User: The target is a Barstar (barnase inhibitor) domain-containing protein: MDHSDMQVSDLLVLELQGFHDAYGSGPDFWDAYQRIMGVAAHAGGNLINLANEMASLAQGLGAIDRAQLL

The starting antibody Fv is: VH: EVQLVESGGGLVQPGRSLRLSCTASGFTFSDSRMSWVRQAPGKGLEWVAEIMRKRYDYHTEYAESVKGRFTISRDDSKSIVYLQMNSLRTEDTALYYCTRHPYPDDVKGQGPTNYMDVWGKGTTVTVSS VL: DIQMTQSPSSVSASVGDRVTITCRASQSVGNVLNWYQQKPGKAPKLLIYAASRLQSGVPSRFSGSGSGTDFTLTISSLQPEDFASYFCQQGFFYPYTFGGGTKVEME

Here is the predicted structure of the unmutated complex.
Amino acid sequence: MDHSDMQVSDLLVLELQGFHDAYGSGPDFWDAYQRIMGVAAHAGGNLINLANEMASLAQGLGAIDRAQLL
Amino acid sequence: EVQLVESGGGLVQPGRSLRLSCTASGFTFSDSRMSWVRQAPGKGLEWVAEIMRKRYDYHTEYAESVKGRFTISRDDSKSIVYLQMNSLRTEDTALYYCTRHPYPDDVKGQGPTNYMDVWGKGTTVTVSS
Amino acid sequence: DIQMTQSPSSVSASVGDRVTITCRASQSVGNVLNWYQQKPGKAPKLLIYAASRLQSGVPSRFSGSGSGTDFTLTISSLQPEDFASYFCQQGFFYPYTFGGGTKVEME
Repeated sequence: MDHSDMQVSDLLVLELQGFHDAYGSGPDFWDAYQRIMGVAAHAGGNLINLANEMASLAQGLGAIDRAQLL
Repeated sequence: EVQLVESGGGLVQPGRSLRLSCTASGFTFSDSRMSWVRQAPGKGLEWVAEIMRKRYDYHTEYAESVKGRFTISRDDSKSIVYLQMNSLRTEDTALYYCTRHPYPDDVKGQGPTNYMDVWGKGTTVTVSS
Repeated sequence: DIQMTQSPSSVSASVGDRVTITCRASQSVGNVLNWYQQKPGKAPKLLIYAASRLQSGVPSRFSGSGSGTDFTLTISSLQPEDFASYFCQQGFFYPYTFGGGTKVEME
């Protein structure tokens, strides 16, 4: 894990977890995923690391079968 | 059945404003993310803006070329998405399409693909002295 | 922004030909690559999403492949209705970006 992005990416990943807790793996979860990508683009962080963390979380939650890491 | 119909295009001078509308029918409009995509004459496609659903506070995203000048908005009660275009430039001349993003399909393991499955016929904006 | 480089810009072909169009992303987009067909005076129509998945109602002569940065659209046996322009689009990162298009025209 890249410590330079940890605080922002950790908060966004927790937000995604919260959406899965509320909505499961349906359309609302995937729209939340997409909003997080937009927010992160404006924050200027490492989008590749965030995308990989979110894909790994989605796999662990059962929302996808296998994370496609970049 | 499922339709998007754009309107509001026209000929305007540089520096002026124009508002496009897109009327949706045949689906539950409030459940969909919507975008505008433009195509300059004889050119390729450029994504312009996206607006998300009310649940996400109508979160918006913009192409850098229009950020600060264009505003996407929606009225779910009328099933209309808008594009307010301010400070128009000649390079904004294009056919403007309204598009719908569906949610990801049932295929597990896919994640968001952000394809646009429904397109309107477009409305033409010409910015010229 | 992710630049999408599409080639060739045009191809002359005959009915029955196999046509291959390529699309290259300036950085990896995983498999989040979509293909559209556009006929003159018409809006684009989705053909393929997620690099290789065929949209409902699209003929099976269309296929897509690739991941990461390099993607291909193939028309296995060109039909008269396939003379059109074709565009790739990455949907992984904002802003979504399109290739410059490939015009498939009758020889």

Advisor: Every structure and every change in binding described here is a computed prediction, not a measurement.

User: Number each chain sequentially, with H: and L: marking the antibody's heavy and light chains and no prefix for the target. What does L:Tyr94Phe do?

Advisor: L:Tyr94, in CDR-L3, hydrogen-bonds to Gln34 and rests against Gln34 and Gly38. The mutation is expected to hurt badly. The candidate has no reliable bound pose, but phenylalanine lacks only the hydroxyl, so that group's bond to Gln34 probably matters. The starting design remains the current lead.

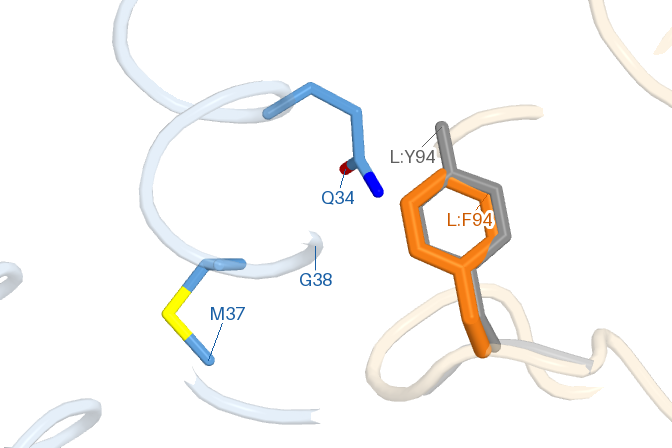
L:Tyr94Phe is shown with the old side chain in gray, the new one in orange, and target residues Gln34, Met37 and Gly38 in blue. In every panel, a dashed line is a polar contact in that particular model; the text follows the consensus of the predictions, so the two can differ.

User: What about H:Arg33Ser, H:Tyr103Asp and H:Gly111Ala together?

Advisor: H:Arg33 in CDR-H1 forms a salt bridge with Asp31. In CDR-H3, H:Tyr103 touches Pro27 and hydrogen-bonds to Asp31, while H:Gly111 grazes Trp30 and Ile64. A large loss of binding is expected, and the set is dropped. The pose is uncertain. Removing a positive charge and adding a negative one near Asp31 could be responsible, though no mutation is isolated.

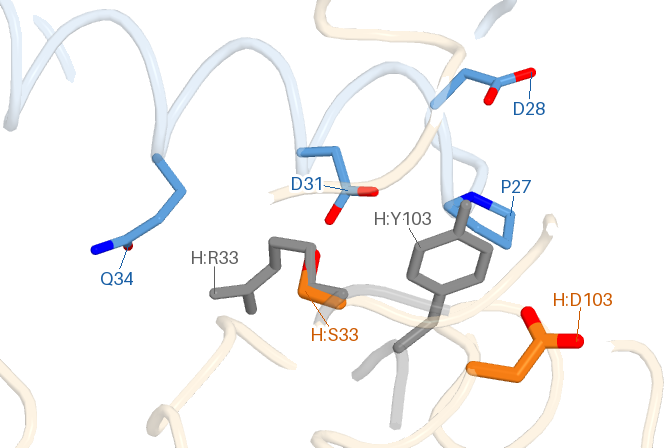
H:Tyr103Asp and H:Arg33Ser are laid onto the earlier design's pose beside Pro27, Asp28, Asp31 and Gln34.

User: How does L:Gly30Gln fare?

Advisor: L:Gly30, in CDR-L1, only brushes Leu70. Glutamine is expected to hurt, so glycine stays. No dependable pose shows why, but the loop may need glycine's small size or backbone freedom.

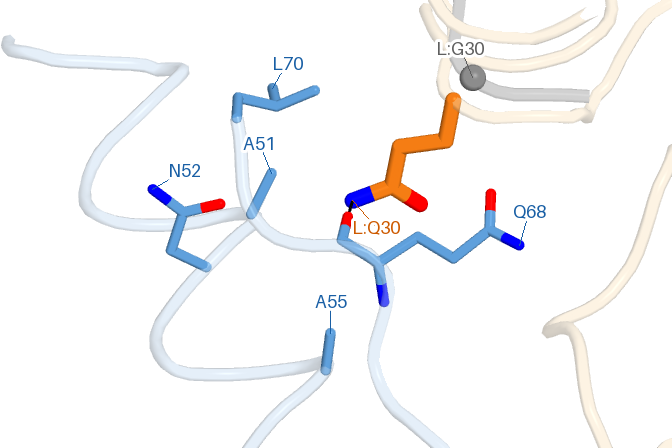
L:Gly30Gln appears with Ala51, Asn52, Ala55, Gln68 and Leu70.

User: And H:Tyr56Ile?

Advisor: H:Tyr56, in CDR-H2, lies against Phe19, Asp31, Ala32 and Arg35 and hydrogen-bonds to the backbone of Asp28. This mutation is expected to help greatly, and the candidate becomes the current lead. Isoleucine still touches Asp31, Ala32 and Arg35, but the Phe19 contact and the backbone bond disappear, as does a bond from H:Arg55 to Tyr23. Those losses do not explain a gain; perhaps a compact hydrophobic side chain sits more easily against this helix.

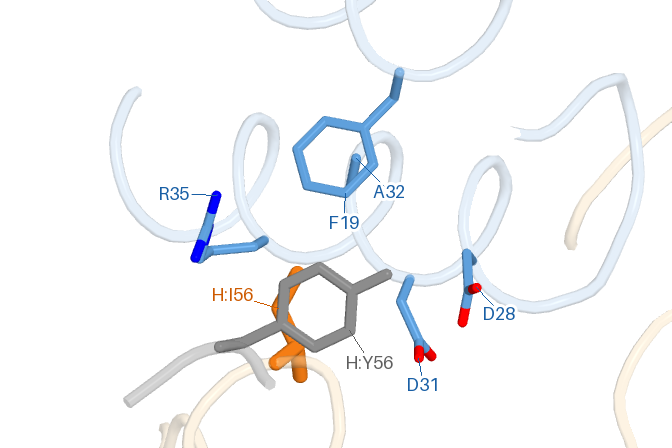
H:Tyr56Ile is shown among Phe19, Asp28, Asp31, Ala32 and Arg35.

User: What happens with H:Asn114Tyr?

Advisor: H:Asn114, in CDR-H3, hydrogen-bonds to Gln34. Binding is expected to stay about the same, so the current lead stands. Tyrosine leans on Gln34 and bonds to the backbone of Trp30, while H:Met52 gains contact with Asp31 and H:Arg53 with Pro27. The new interactions may simply offset the lost bond.

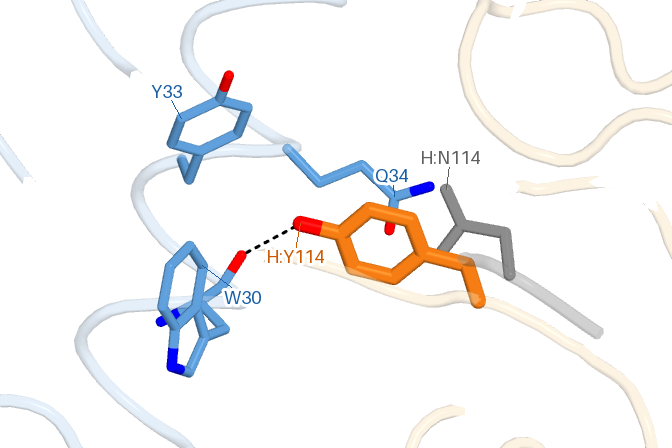
H:Asn114Tyr is drawn with Trp30, Tyr33 and Gln34.

User: What does H:Arg33Tyr do?

Advisor: In the current lead, H:Arg33 makes glancing contact with Gln34. The mutation is expected to make little difference and is not kept. Tyrosine hydrogen-bonds to Asp31 and packs against Gln34. Elsewhere, H:Arg53 and H:Pro104 gain packing, but H:Arg53 loses its salt bridge to Asp28 and H:Gly109 its backbone bond to Asp65. A positive charge at H:33 therefore seems dispensable when a hydrogen-bond donor replaces it.

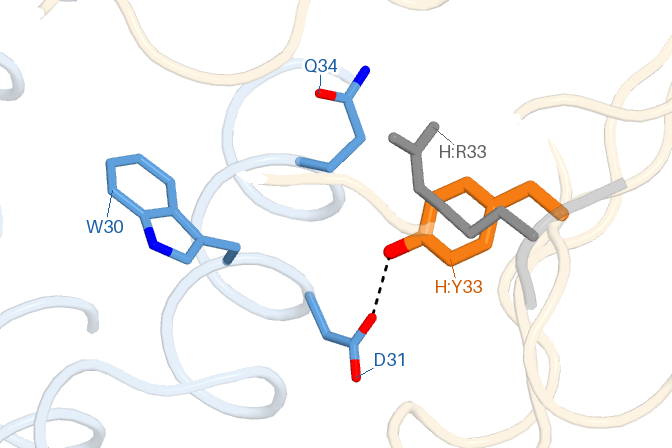
H:Arg33Tyr appears beside Trp30, Asp31 and Gln34.

User: What about combining H:Arg53Phe, H:Arg55Phe and L:Tyr94Phe?

Advisor: In CDR-H2, H:Arg53 forms salt bridges with Asp28 and Asp31, and H:Arg55 with Asp28. L:Tyr94 bonds to Gln34 and also touches Met37 and Gly38. The combination is expected to hurt severely and is set aside. It yields no trustworthy pose. Phenylalanines cannot replace the salt bridges, but L:Tyr94Phe is already very damaging alone, so the arginines' share is unknown.

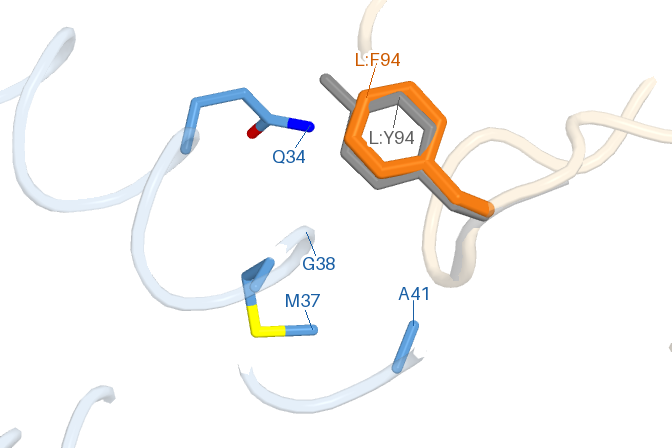
L:Tyr94Phe is laid onto the earlier design's pose with Gln34, Met37, Gly38 and Ala41.

User: How do H:Met52Leu, H:Tyr103Ala and H:Gly109Lys fare together?

Advisor: H:Met52 in CDR-H2 rests on Gln34 and Arg35. In CDR-H3, H:Tyr103 now only skims Pro27, and H:Gly109 makes a backbone-to-backbone hydrogen bond with Asp65. This set is expected to help, and the candidate becomes the current lead. Leucine touches Gln34, and alanine touches Pro27. Lysine keeps the Asp65 bond, adds one to the backbone of Gly62, and lies along Ile64 and Asp65. H:Arg33 and H:Pro104 also gain contacts with Trp30. Broader contact with the target's loop is a plausible reason, but the credit cannot be divided.

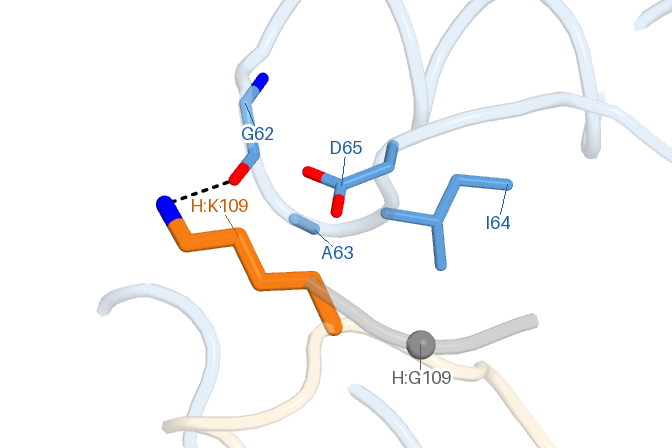
H:Gly109Lys is shown with Gly62, Ala63, Ile64 and Asp65.

User: And H:His59Glu?

Advisor: H:His59, in CDR-H2, sits against Arg35. Glutamate is expected to hurt a great deal, so histidine stays. The new side chain still touches Arg35 but forms no salt bridge, and H:Arg33 loses its contacts with Trp30, Asp31 and Gln34. The added charge may disturb that polar network. Placing an acid next to an arginine does not guarantee a useful pair.

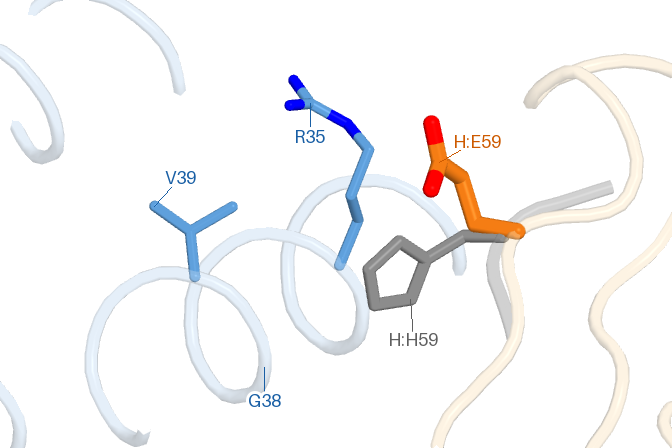
H:His59Glu appears with Arg35, Gly38 and Val39.

User: What comes of L:Gly30Asp, L:Phe92Tyr and L:Tyr94Phe?

Advisor: L:Gly30 lightly touches Gln68 and Leu70. In CDR-L3, L:Phe92 covers Met37, Ala51 and Leu70, and L:Tyr94 bonds to Gln34 while touching Met37 and Gly38. Together the mutations are expected to hurt badly, and none is kept. Aspartate meets Gln68, which L:Asn31 no longer holds. Both new rings lose Met37, and the bond from L:94 to Gln34 is gone. That fits the other L:Tyr94Phe candidates, although the accompanying mutations may contribute.

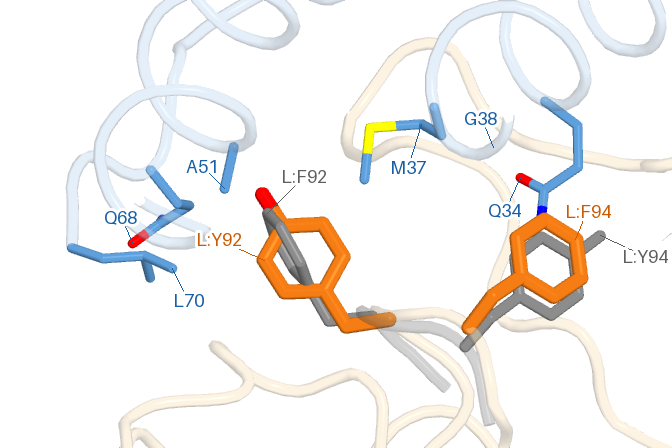
L:Phe92Tyr and L:Tyr94Phe are drawn with Gln34, Met37, Gly38, Ala51, Gln68 and Leu70.

User: What does L:Phe93Ile do?

Advisor: L:Phe93, in CDR-L3, nestles against Met37, Leu47 and Leu70. The swap is expected to hurt, leaving the current lead in place. Isoleucine reaches only Leu47, while L:Phe92 loses Met37 and L:Asn31 loses its backbone bond to Gln68. Spanning this hydrophobic patch probably takes the larger ring.

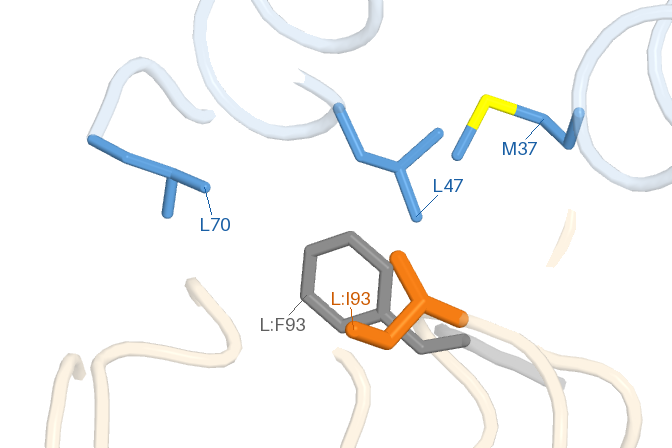
L:Phe93Ile is shown beside Met37, Leu47 and Leu70.

User: How about its neighbor, with L:Phe92Leu?

Advisor: L:Phe92 contacts Met37, Ala51 and Leu70. Leucine is expected to be roughly neutral and is not carried forward. It retains only Leu70, and the L:Asn31 bond to Gln68 goes, but L:Phe93 picks up Ala51. The neighboring ring may be compensating.

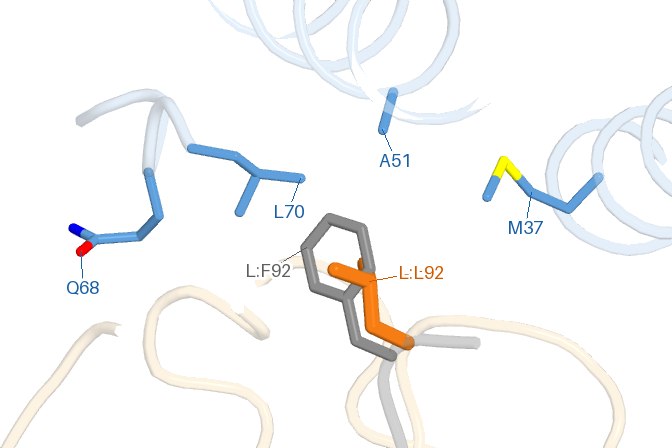
L:Phe92Leu appears with Met37, Ala51, Gln68 and Leu70.

User: And H:Lys108His?

Advisor: H:Lys108, in CDR-H3, scarcely reaches Asp65. No real change in binding is expected, so lysine stays. Histidine makes the same marginal contact, which suggests that neither side chain contributes much in this setting.

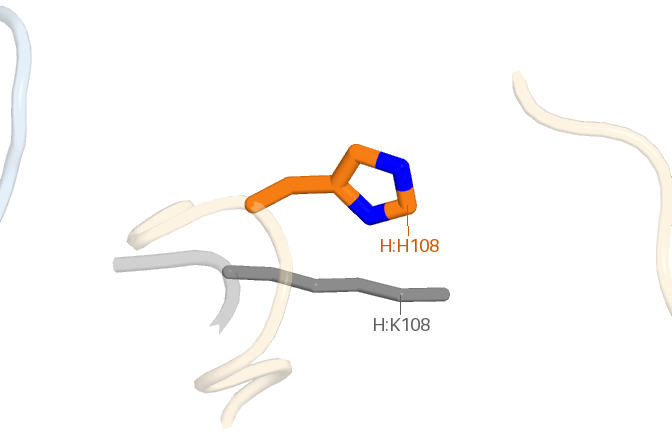
H:Lys108His is shown with no target residue close enough to be drawn.

User: What happens with H:Leu52Asp, H:Arg53Asn and H:Gly111Tyr?

Advisor: H:Leu52 rests on Gln34, H:Arg53 pairs with Asp28 and Asp31, and H:Gly111 grazes Trp30 and Ile64. These mutations are expected to hurt severely, and the current lead is unchanged. Without a reliable pose, the cause is open. CDR-H2 becomes more negative opposite an acidic patch, and tyrosine may not fit where glycine sits.

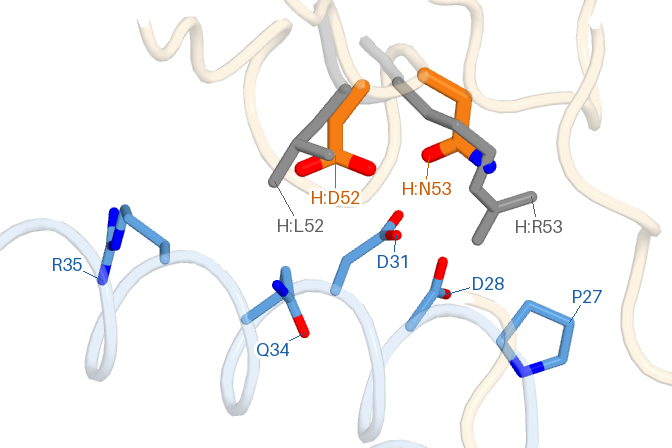
H:Arg53Asn and H:Leu52Asp are laid onto the earlier design's pose with Pro27, Asp28, Asp31, Gln34 and Arg35.

User: What does H:Ala103Tyr do?

Advisor: H:Ala103 touches Pro27. Restoring the starting tyrosine is expected to help, making this candidate the current lead. The ring lies against Pro27 and Trp30, with a hydrogen bond to Asp31. Nearby contacts shift: H:Val107 replaces H:Pro104 on Trp30, and H:Lys108 takes over Ile64 from H:Lys109, which also loses its backbone bond to Asp65. Tyrosine probably gains by combining packing with a polar bond. This suggests that the earlier triple mutation owes its benefit to H:Met52Leu, H:Gly109Lys or both.

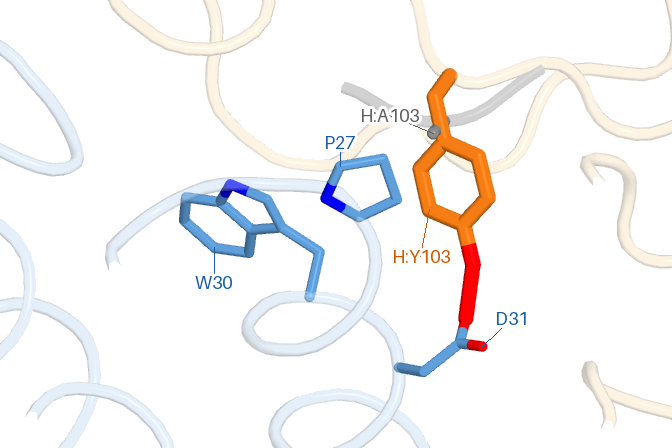
H:Ala103Tyr is drawn with Pro27, Trp30 and Asp31.

User: Which candidate is best overall?

Advisor: The current lead, which differs from the start by H:Met52Leu, H:Tyr56Ile and H:Gly109Lys. It is expected to bind far better than the start, and its interface is predicted with confidence.

Its sequence is: VH: EVQLVESGGGLVQPGRSLRLSCTASGFTFSDSRMSWVRQAPGKGLEWVAEILRKRIDYHTEYAESVKGRFTISRDDSKSIVYLQMNSLRTEDTALYYCTRHPYPDDVKKQGPTNYMDVWGKGTTVTVSS VL: DIQMTQSPSSVSASVGDRVTITCRASQSVGNVLNWYQQKPGKAPKLLIYAASRLQSGVPSRFSGSGSGTDFTLTISSLQPEDFASYFCQQGFFYPYTFGGGTKVEME

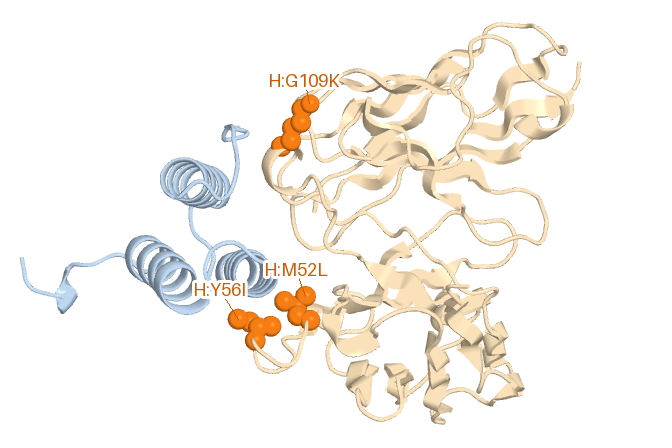
The whole final complex is shown with the target in pale blue, the binder in pale orange, and the side chains that differ from the start as orange spheres.

User: What does this target want from a binder?

Advisor: The predictions favor matching the mixed chemistry of the helical surface from Pro27 to His42. Its acidic Asp28 and Asp31 are met by positive charges and hydrogen-bond donors: H:Arg53, H:Arg55, H:Tyr103, and arginine or tyrosine at H:33. Beside them, compact, hydrophobic isoleucine is preferred to tyrosine at H:56. Gln34 takes hydrogen bonds from L:Tyr94, L:Tyr96 and H:Asn114, and the L:Tyr94 hydroxyl looks especially important.

The hydrophobic patch of Met37, Leu47 and Leu70 favors phenylalanine at L:93. CDR-H3 covers Trp30 and reaches the loop at Ile64 and Asp65, though H:Lys109 is supported only in company with H:Leu52. Positions L:92, H:108 and H:114 tolerate the single substitutions tried.

The predictions argue against phenylalanine at L:94, isoleucine at L:93, glutamate at H:59 and glutamine in place of L:Gly30. Less certainly, since the evidence comes from combined mutations, they also disfavor stripping away arginines while adding acids opposite Asp28 and Asp31.